Tyrosines, oily side chains and scattered charges share this site on a DUF1836 domain-containing protein from Flavobacterium. A binder must cover the greasy surfaces while leaving no buried polar group without a partner. Ours is a helical minibinder of 72 residues.

Target: MNKEIIEKVTKSCNEIFADQKNYKLPDEYNYGHLPLCVIDSIFSIGVKYEAVKNVVNRFCDHYKIDKSSNTEELTTSHFLELMEQQTVQELAENIYKNRQRTSTVSGILKSEAVVLFLKVLQKYKVESLNDIDKIITNDQFEIEIKKISGQKSGISLQYFFMLAGSDDLIKPDRMILRFLENILEEKVSLNDCQVILTGVTEQLKNNGFNITAKKLDNLIWNYQRDIQTDSPTIQDDTL

Starting binder: SDDDDEELFGAVLDIFFRLAREYGVGLPETEFNDAVLELAREAGFDPELALDYAEKIYRAGMAQLRRRAARQ

The two are predicted to dock like this:
């Protein structure tokens, strides 16, 4: 890879992102463990956003789980082992610190609903985010989930699938390619794009950025989206 | 009520999917929030809860849209 190319892109990134040297990905973007998507989706109905964040964070803090980590993904079976160390009442009171039920009159504790949901996932051998394809169009799985108190409508399940979307690695896309091609004024192959971003990430770290390749990809994507939104192709005033 | 909370969450999700289909990754948060508030007024839902759900759904849904765009 040409060092001059990496240096040119790095110079532009230094200028464009100068005030975002400590950029943080939004925490809610990427759960690194599938069972956290279950907890979030079940607690989200009738609970304010800050309270749902607290439920997830308390669980993770108690068990020393990095909720965003994708380097050592914890499984459905592992979460069930952790939850079985106490009753669902104790989970609610002592770990989640949230006793909310799936309904006020005849519901179960949401801590219990989470365990039941995870057991259905385990039955279908859905242990990690990469396993989601096994159930996303599975009618029998959906029927079994909907038998759980609070799941009959399928709304929480729909939200679960949104949260559990693909486990994503940094991949070049049209916006990243356009960013690089605008700076370099030449075509960039998809393979070169990833190599360039890796090299740029390392040089930005040397320039005092607290950054990873994933953070840089997100910054570039946001920047390029904003430029394209201000001059959309469908309006075509400048193209 | 419990049924109203679930109905509202589902309605906010539906608004997100419809607007995301129209705008894609360019969906402005203000456009989404305005649609959610209109729903809340018309159907008699609590606007504070509706916007709380909107914040959560918009952030999660836009992250998902970004990931899907990156795969193409």
């Amino acid at each position: 890879m040409n060092k001059e190319i990496i240096e040119k892109v790095t110079k532009s990134c230094n200028e464009i992102f100068a005030d975002q040297k400590n950029y943080k990905l939004p925490d809610e973007y990427n759960y690194g463990h599938l069972p956290l998507c279950v907890i979030d989706s079940i607690f989200s109905i009738g609970v304010k956003y800050e309270a749902v964040k607290n439920v997830v964070n308390r669980f993770c803090d108690h068990y020393k789980i990095d909720k965003s980590s994708n380097t050592e993904e914890l499984t459905t079976s592992h979460f069930l082992e952790l939850m079985e160390q106490q009753t669902v009442q104790e989970l609610a009171e002592n770990i989640y610190k949230n006793r909310q039920r799936t309904s006020t009159v005849s519901g179960i504790l949401k801590s219990e609903a989470v365990v039941l949901f995870l057991k259905v996932l385990q039955k279908y051998k859905v242990e990690s985010l990469n396993d989601i394809d096994k159930i996303i169009t599975n009618d029998q799985f959906e029927i079994e989930i909907k038998k759980i108190s609070g799941q009959k409508s399928g709304i929480s399940l729909q939200y679960f699938f949104m949260l559990a979307g693909s486990d994503d690695l940094i991949k070049p896309d049209r916006m990243i390619l356009r960013f690089l091609e605008n700076i370099l004024e030449e075509k960039v192959s998809l393979n070169d794009c990833q190599v360039i971003l890796t090299g740029v990430t390392e040089q930005l770290k040397n320039n005092g950025f607290n950054i990873t390749a994933k953070k840089l990809d997100n910054l570039i994507w946001n920047y390029q989206r904003d430029i394209q939104t201000d001059s959309p192709t469908i309006q075509d005033d400048t193209l | 009520s419990d049924d109203d909370d679930e109905e509202l969450f589902g309605a906010v999700l539906d608004i997100f999917f419809r607007l995301a289909r129209e705008y894609g990754v360019g969906l402005p948060e203000t456009e989404f929030n305005d649609a959610v508030l209109e729903l809340a007024r018309e159907a008699g839902f609590d606007p504070e809860l509706a916007l709380d759900y909107a914040e959560k759904i918009y952030r999660a849904g836009m992250a998902q849209l970004r990931r899907r765009a990156a795969r193409q």

All structures and binding effects here come from prediction, not laboratory measurement. Each candidate is built on the best design so far and compared with it. Swaps are always in the binder, and target residues are marked as such.

## Candidate 1: F9H/Q64T

Problem: What follows from histidine in helix 1 and a shorter polar residue in helix 3?

Solution: F9H/Q64T ranks worse and is dropped. F9 rests against target S44, I45 and Y159. H9 trades target S44 for I155, probably bringing too much polarity to an oily patch. T64 gains a hydrogen bond to the target's M162 backbone, but this candidate alone cannot separate the swaps.

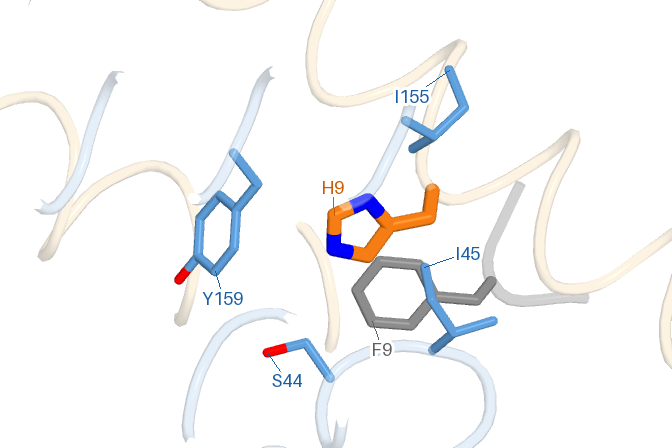
F9H near target S44, I45, I155 and Y159, with the old side chain gray, the new one orange and target residues blue. These views use one predicted model apiece and draw its polar contacts as dashes; some don't hold up in repeat predictions, and the text doesn't count them.

## Candidate 2: F9H

Problem: How does that histidine fare alone?

Solution: F9H is strongly disfavored by the calculation. No reliable binding arrangement emerges, suggesting that the phenyl ring is an anchor and that Q64T softened its loss. F9 stays.

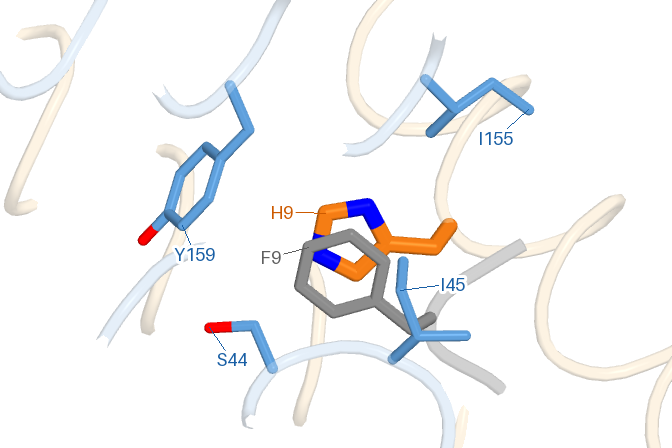
F9H beside target S44, I45, I155 and Y159.

## Candidate 3: A69R

Problem: What does a positive charge do near the end of helix 3?

Solution: A69R leaves the ranking about level and is not kept. Where alanine had no steady partner, arginine forms salt bridges with target D173 and D217. The cost of shedding water, or binder R67 now approaching the like-charged target K214, may cancel the gain.

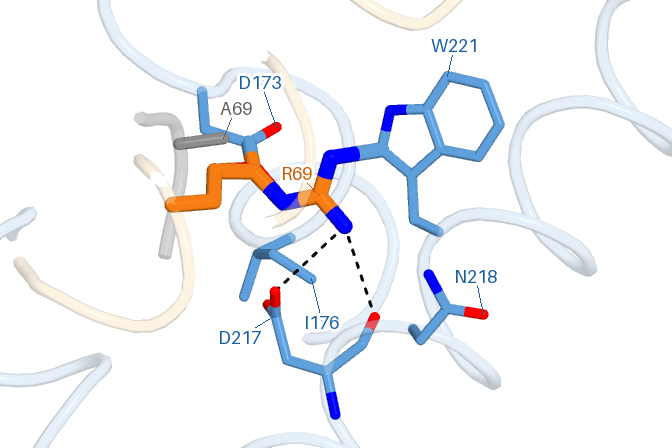
A69R with target D173, I176 and D217, the old binder overlaid on the new pose.

## Candidate 4: Y53W/A70L

Problem: Is there room for two larger residues in helix 3?

Solution: Y53W/A70L is predicted to be very damaging and is discarded. The binder's placement becomes uncertain. Y53 hydrogen-bonds to the target's G46 backbone, while A70 has no steady contact. Losing the tyrosine hydroxyl is a plausible cause, though neither swap is tested alone.

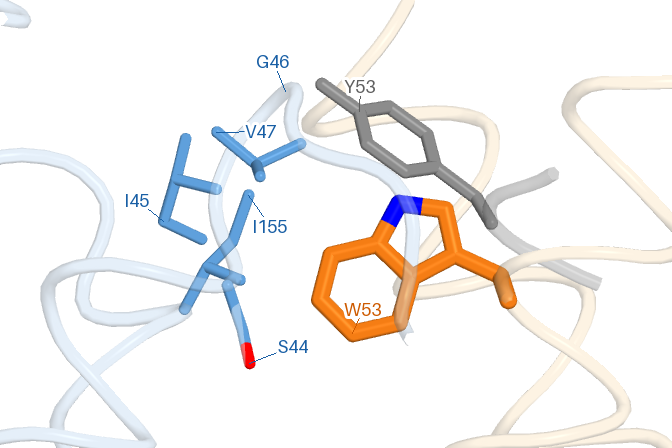
Y53W near target S44, I45, G46 and V47.

## Candidate 5: E6M/R66T

Problem: What happens when helices 1 and 3 each lose a charge?

Solution: The predicted effect of E6M/R66T is neutral, so neither is kept. M6 still lies against target I45 and I155 but lacks glutamate's hydrogen bond to target S153. T66 gives up arginine's contact with target W221 and escapes repulsion from target R225. These changes may offset one another.

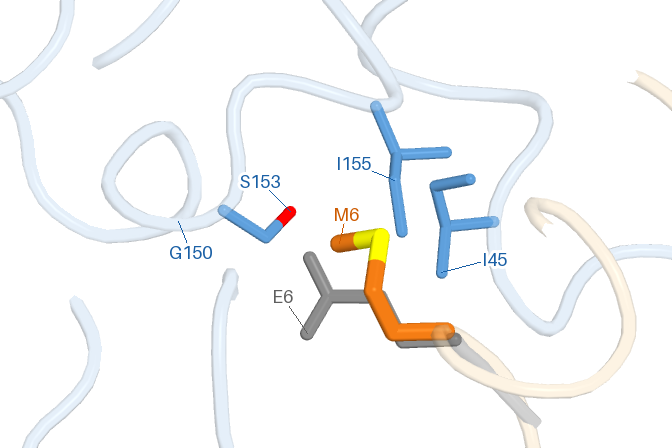
E6M with target I45, S153 and I155, the old binder overlaid on the new pose.

## Candidate 6: F9M

Problem: Can a flexible, oily chain replace the ring in helix 1?

Solution: F9M ranks worse, and F9 remains. Methionine keeps target S44, I45 and Y159 and adds I155, so lost partners are not the explanation. Together with the histidine result, this suggests a preference for a side chain both flat and nonpolar.

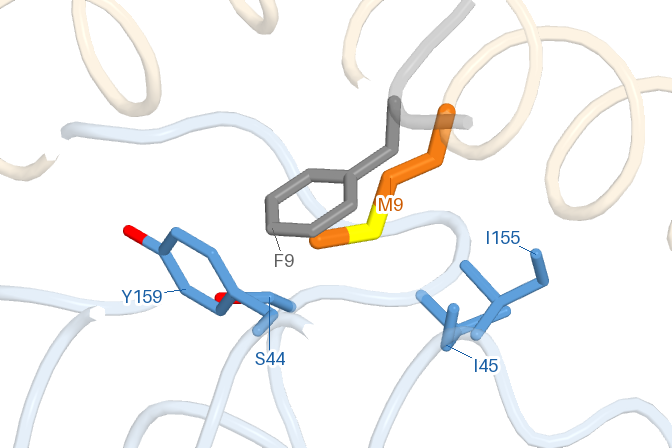
F9M among target S44, I45, I155 and Y159.

## Candidate 7: R59I

Problem: How does a branched hydrocarbon compare with arginine midway along helix 3?

Solution: R59I is predicted to be tolerated, without gain, and is set aside. The binder shifts, but isoleucine touches target Y49 as arginine did. That contact apparently needs no charge.

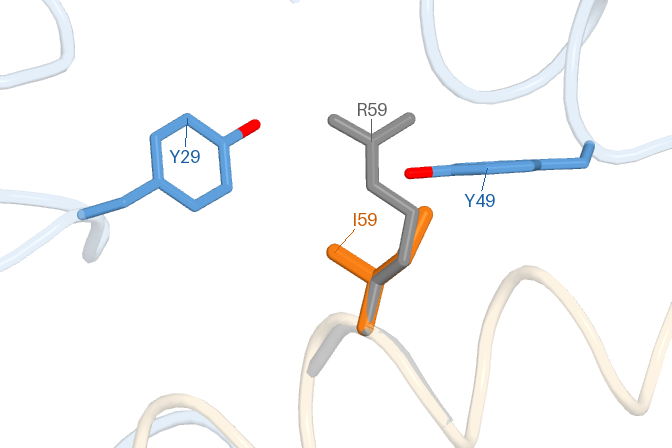
R59I with target Y29 and Y49, the old binder overlaid on the new pose.

## Candidate 8: E6P

Problem: What does proline do early in helix 1?

Solution: The predicted effect of E6P is strongly negative, and E6 stays. No dependable pose remains. Methionine also lacked the bond to target S153 and was tolerated, so the likelier causes are a distorted helix or lost reach toward target I45 and I155.

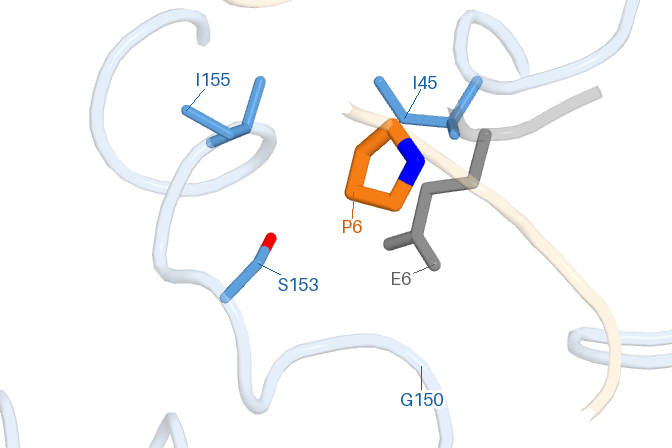
E6P near target I45, S153 and I155.

## Candidate 9: R59L

Problem: Does leucine behave differently from isoleucine at position 59?

Solution: R59L ranks about the same as the best design so far and is not adopted. Leucine only grazes target Y49, where arginine lay against it, so this contact seems to matter little here.

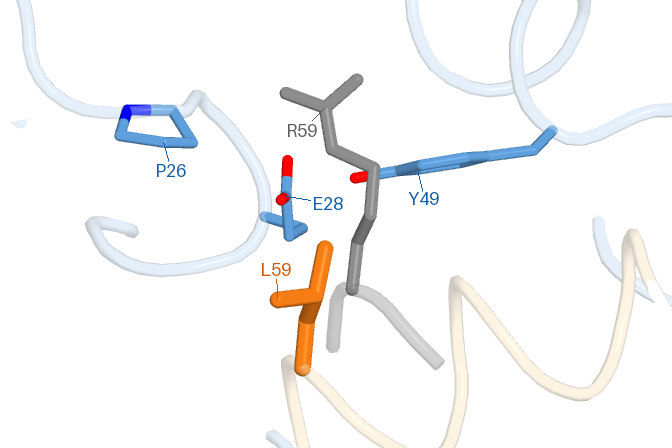
R59L near target P26, E28 and Y49.

## Candidate 10: D2H

Problem: Does the start of helix 1 need its acid?

Solution: The calculation is indifferent to D2H, so D2 is retained. Aspartate hydrogen-bonds to target T104. Histidine instead bonds to the target's T102 backbone and touches its I45, apparently an even exchange.

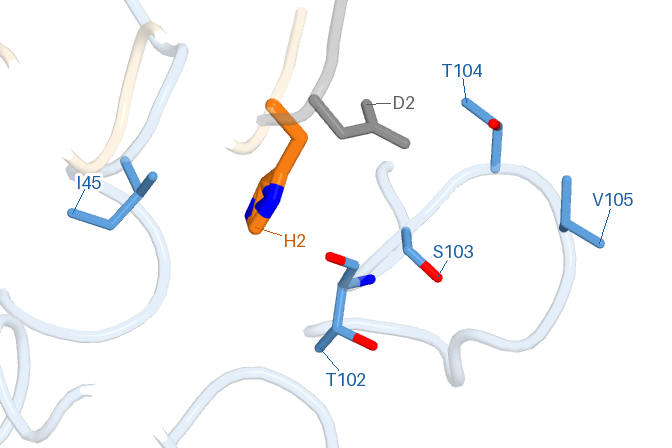
D2H with target I45, T102, S103 and T104.

## Candidate 11: A60H

Problem: What happens when a small alanine in helix 3 becomes a polar ring?

Solution: A60H is favored by the calculation and carried forward. Alanine only brushes target Y159, M162 and L163. Histidine nestles among target Y29, Y31, Y49 and L163 and hydrogen-bonds to the Y29 backbone. It probably fills an empty aromatic pocket while satisfying its own polarity.

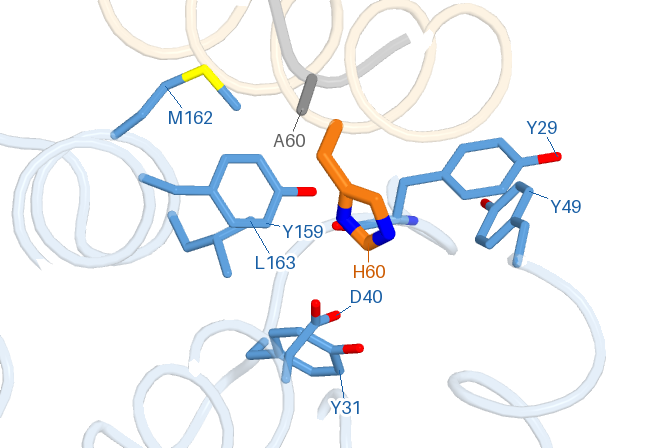
A60H amid target Y29, Y31, Y49 and L163.

## Candidate 12: R59L

Problem: With H60 next door, how does leucine fare at position 59?

Solution: R59L now ranks better and is kept. In this background, arginine touches and hydrogen-bonds to target Y29. Leucine spans target Y29 and Y49, and binder H60 gains a hydrogen bond to that Y49. The neighbors appear to cooperate, which would explain why this swap was neutral before.

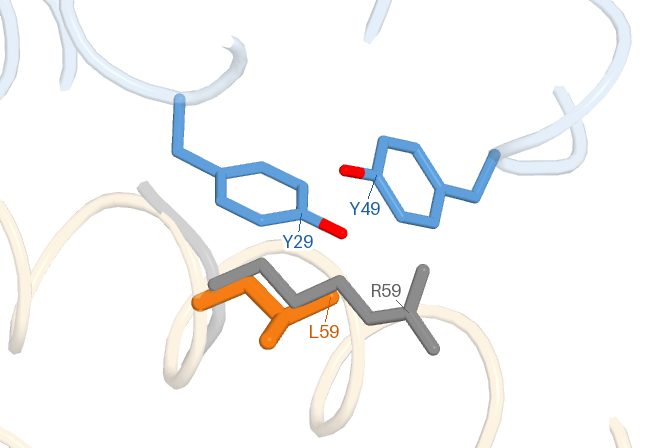
R59L with target Y29 and Y49.

## Candidate 13: Q64F

Problem: Would an aromatic ring suit position 64, one helical turn beyond H60?

Solution: The predicted effect of Q64F is negative, so Q64 stays. Glutamine hydrogen-bonds to target N30 and the L163 backbone, which phenylalanine cannot do. The ring settles against target M162, the binder shifts, and H60 loses target Y49. A hydrogen-bonding side chain seems better suited here.

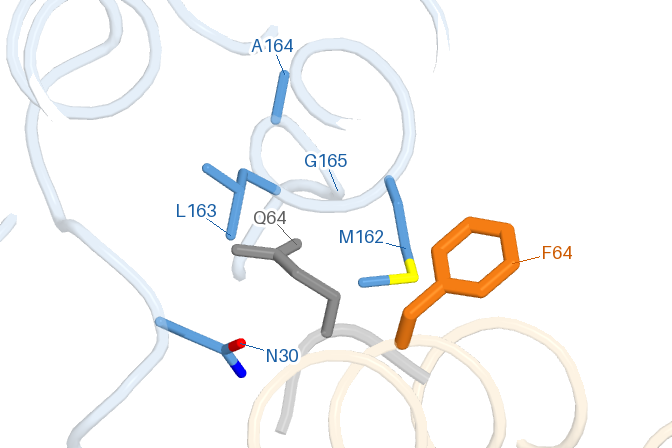
Q64F near target N30, M162 and L163.

## Candidate 14: G26K/L59I

Problem: What comes of lysine in a loop together with isoleucine at position 59?

Solution: G26K/L59I is disfavored by the calculation and dropped. G26 skims target W221, whereas lysine finds no lasting partner. I59 keeps target Y29 and Y49, although the binder shifts. The contacts leave the loss unexplained, and either swap could be responsible.

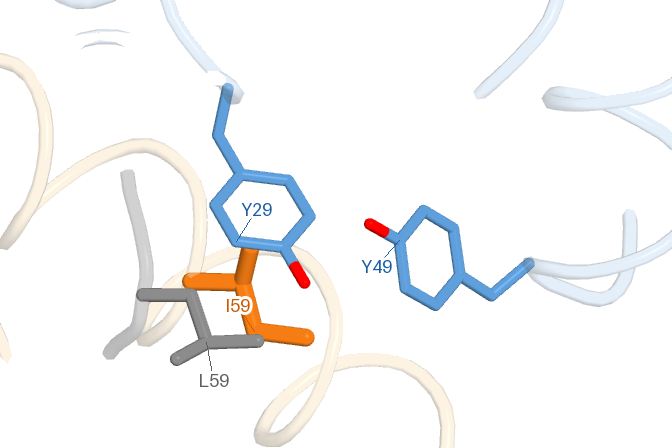
L59I with target Y29 and Y49.

## Candidate 15: F17L/R68L

Problem: How do two leucines fare, one in helix 1 and one late in helix 3?

Solution: F17L/R68L is predicted to be advantageous and is kept. L17 retains target Q158 and L169 but lets go of M162. L68 gives up arginine's hydrogen bond to the target's S166 backbone and only skims its G165, D167 and L169. These losses do not explain the gain, and neither swap can be credited alone.

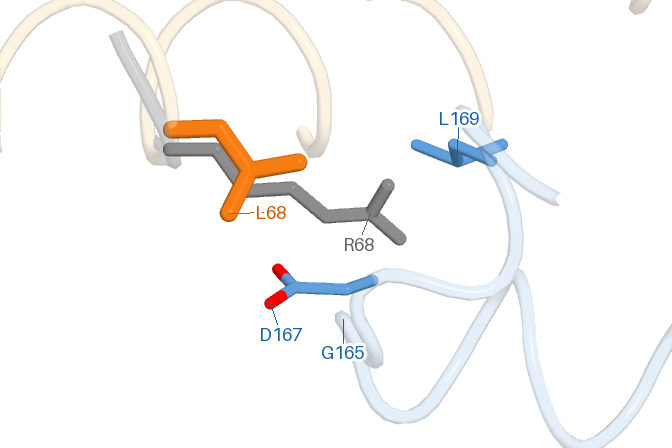
R68L with target G165, D167 and L169, the old binder overlaid on the new pose.

## What the target wants

The overall best design carries F17L/R59L/A60H/R68L and ranks far better than the start, with a confidently predicted interface.

Final binder: SDDDDEELFGAVLDIFLRLAREYGVGLPETEFNDAVLELAREAGFDPELALDYAEKIYLHGMAQLRRLAARQ

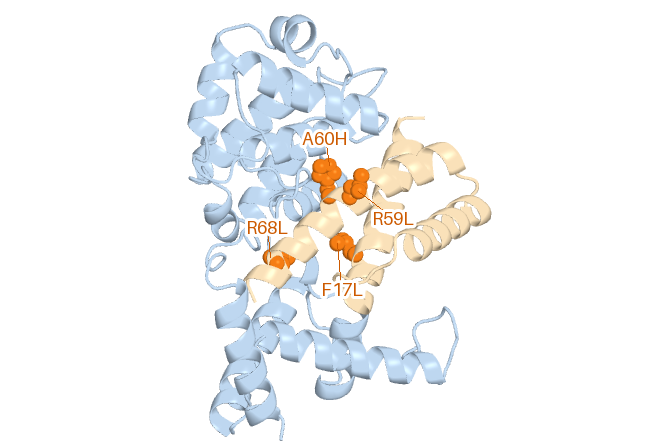
The final complex, with the target pale blue, the binder pale orange and side chains changed from the start as orange spheres.

In helix 1, the predictions favor a nonpolar ring at position 9, against target I45 and Y159. In helix 3, they favor histidine at 60 in the target's tyrosine pocket, leucine beside it at 59, and a hydrogen-bonding residue such as glutamine at 64. The leucines at 17 and 68 are supported only as a pair. Binder Y53, bonded to the target's G46 backbone, and K56, paired with target D40, also hold the modelled interface, though neither is varied alone.

The predictions argue against histidine or methionine at 9, proline at 6, phenylalanine at 64, and the pairs Y53W/A70L and G26K/L59I. Added salt bridges at 69 bring no computed gain, while filling the aromatic pocket with a ring that can hydrogen-bond does.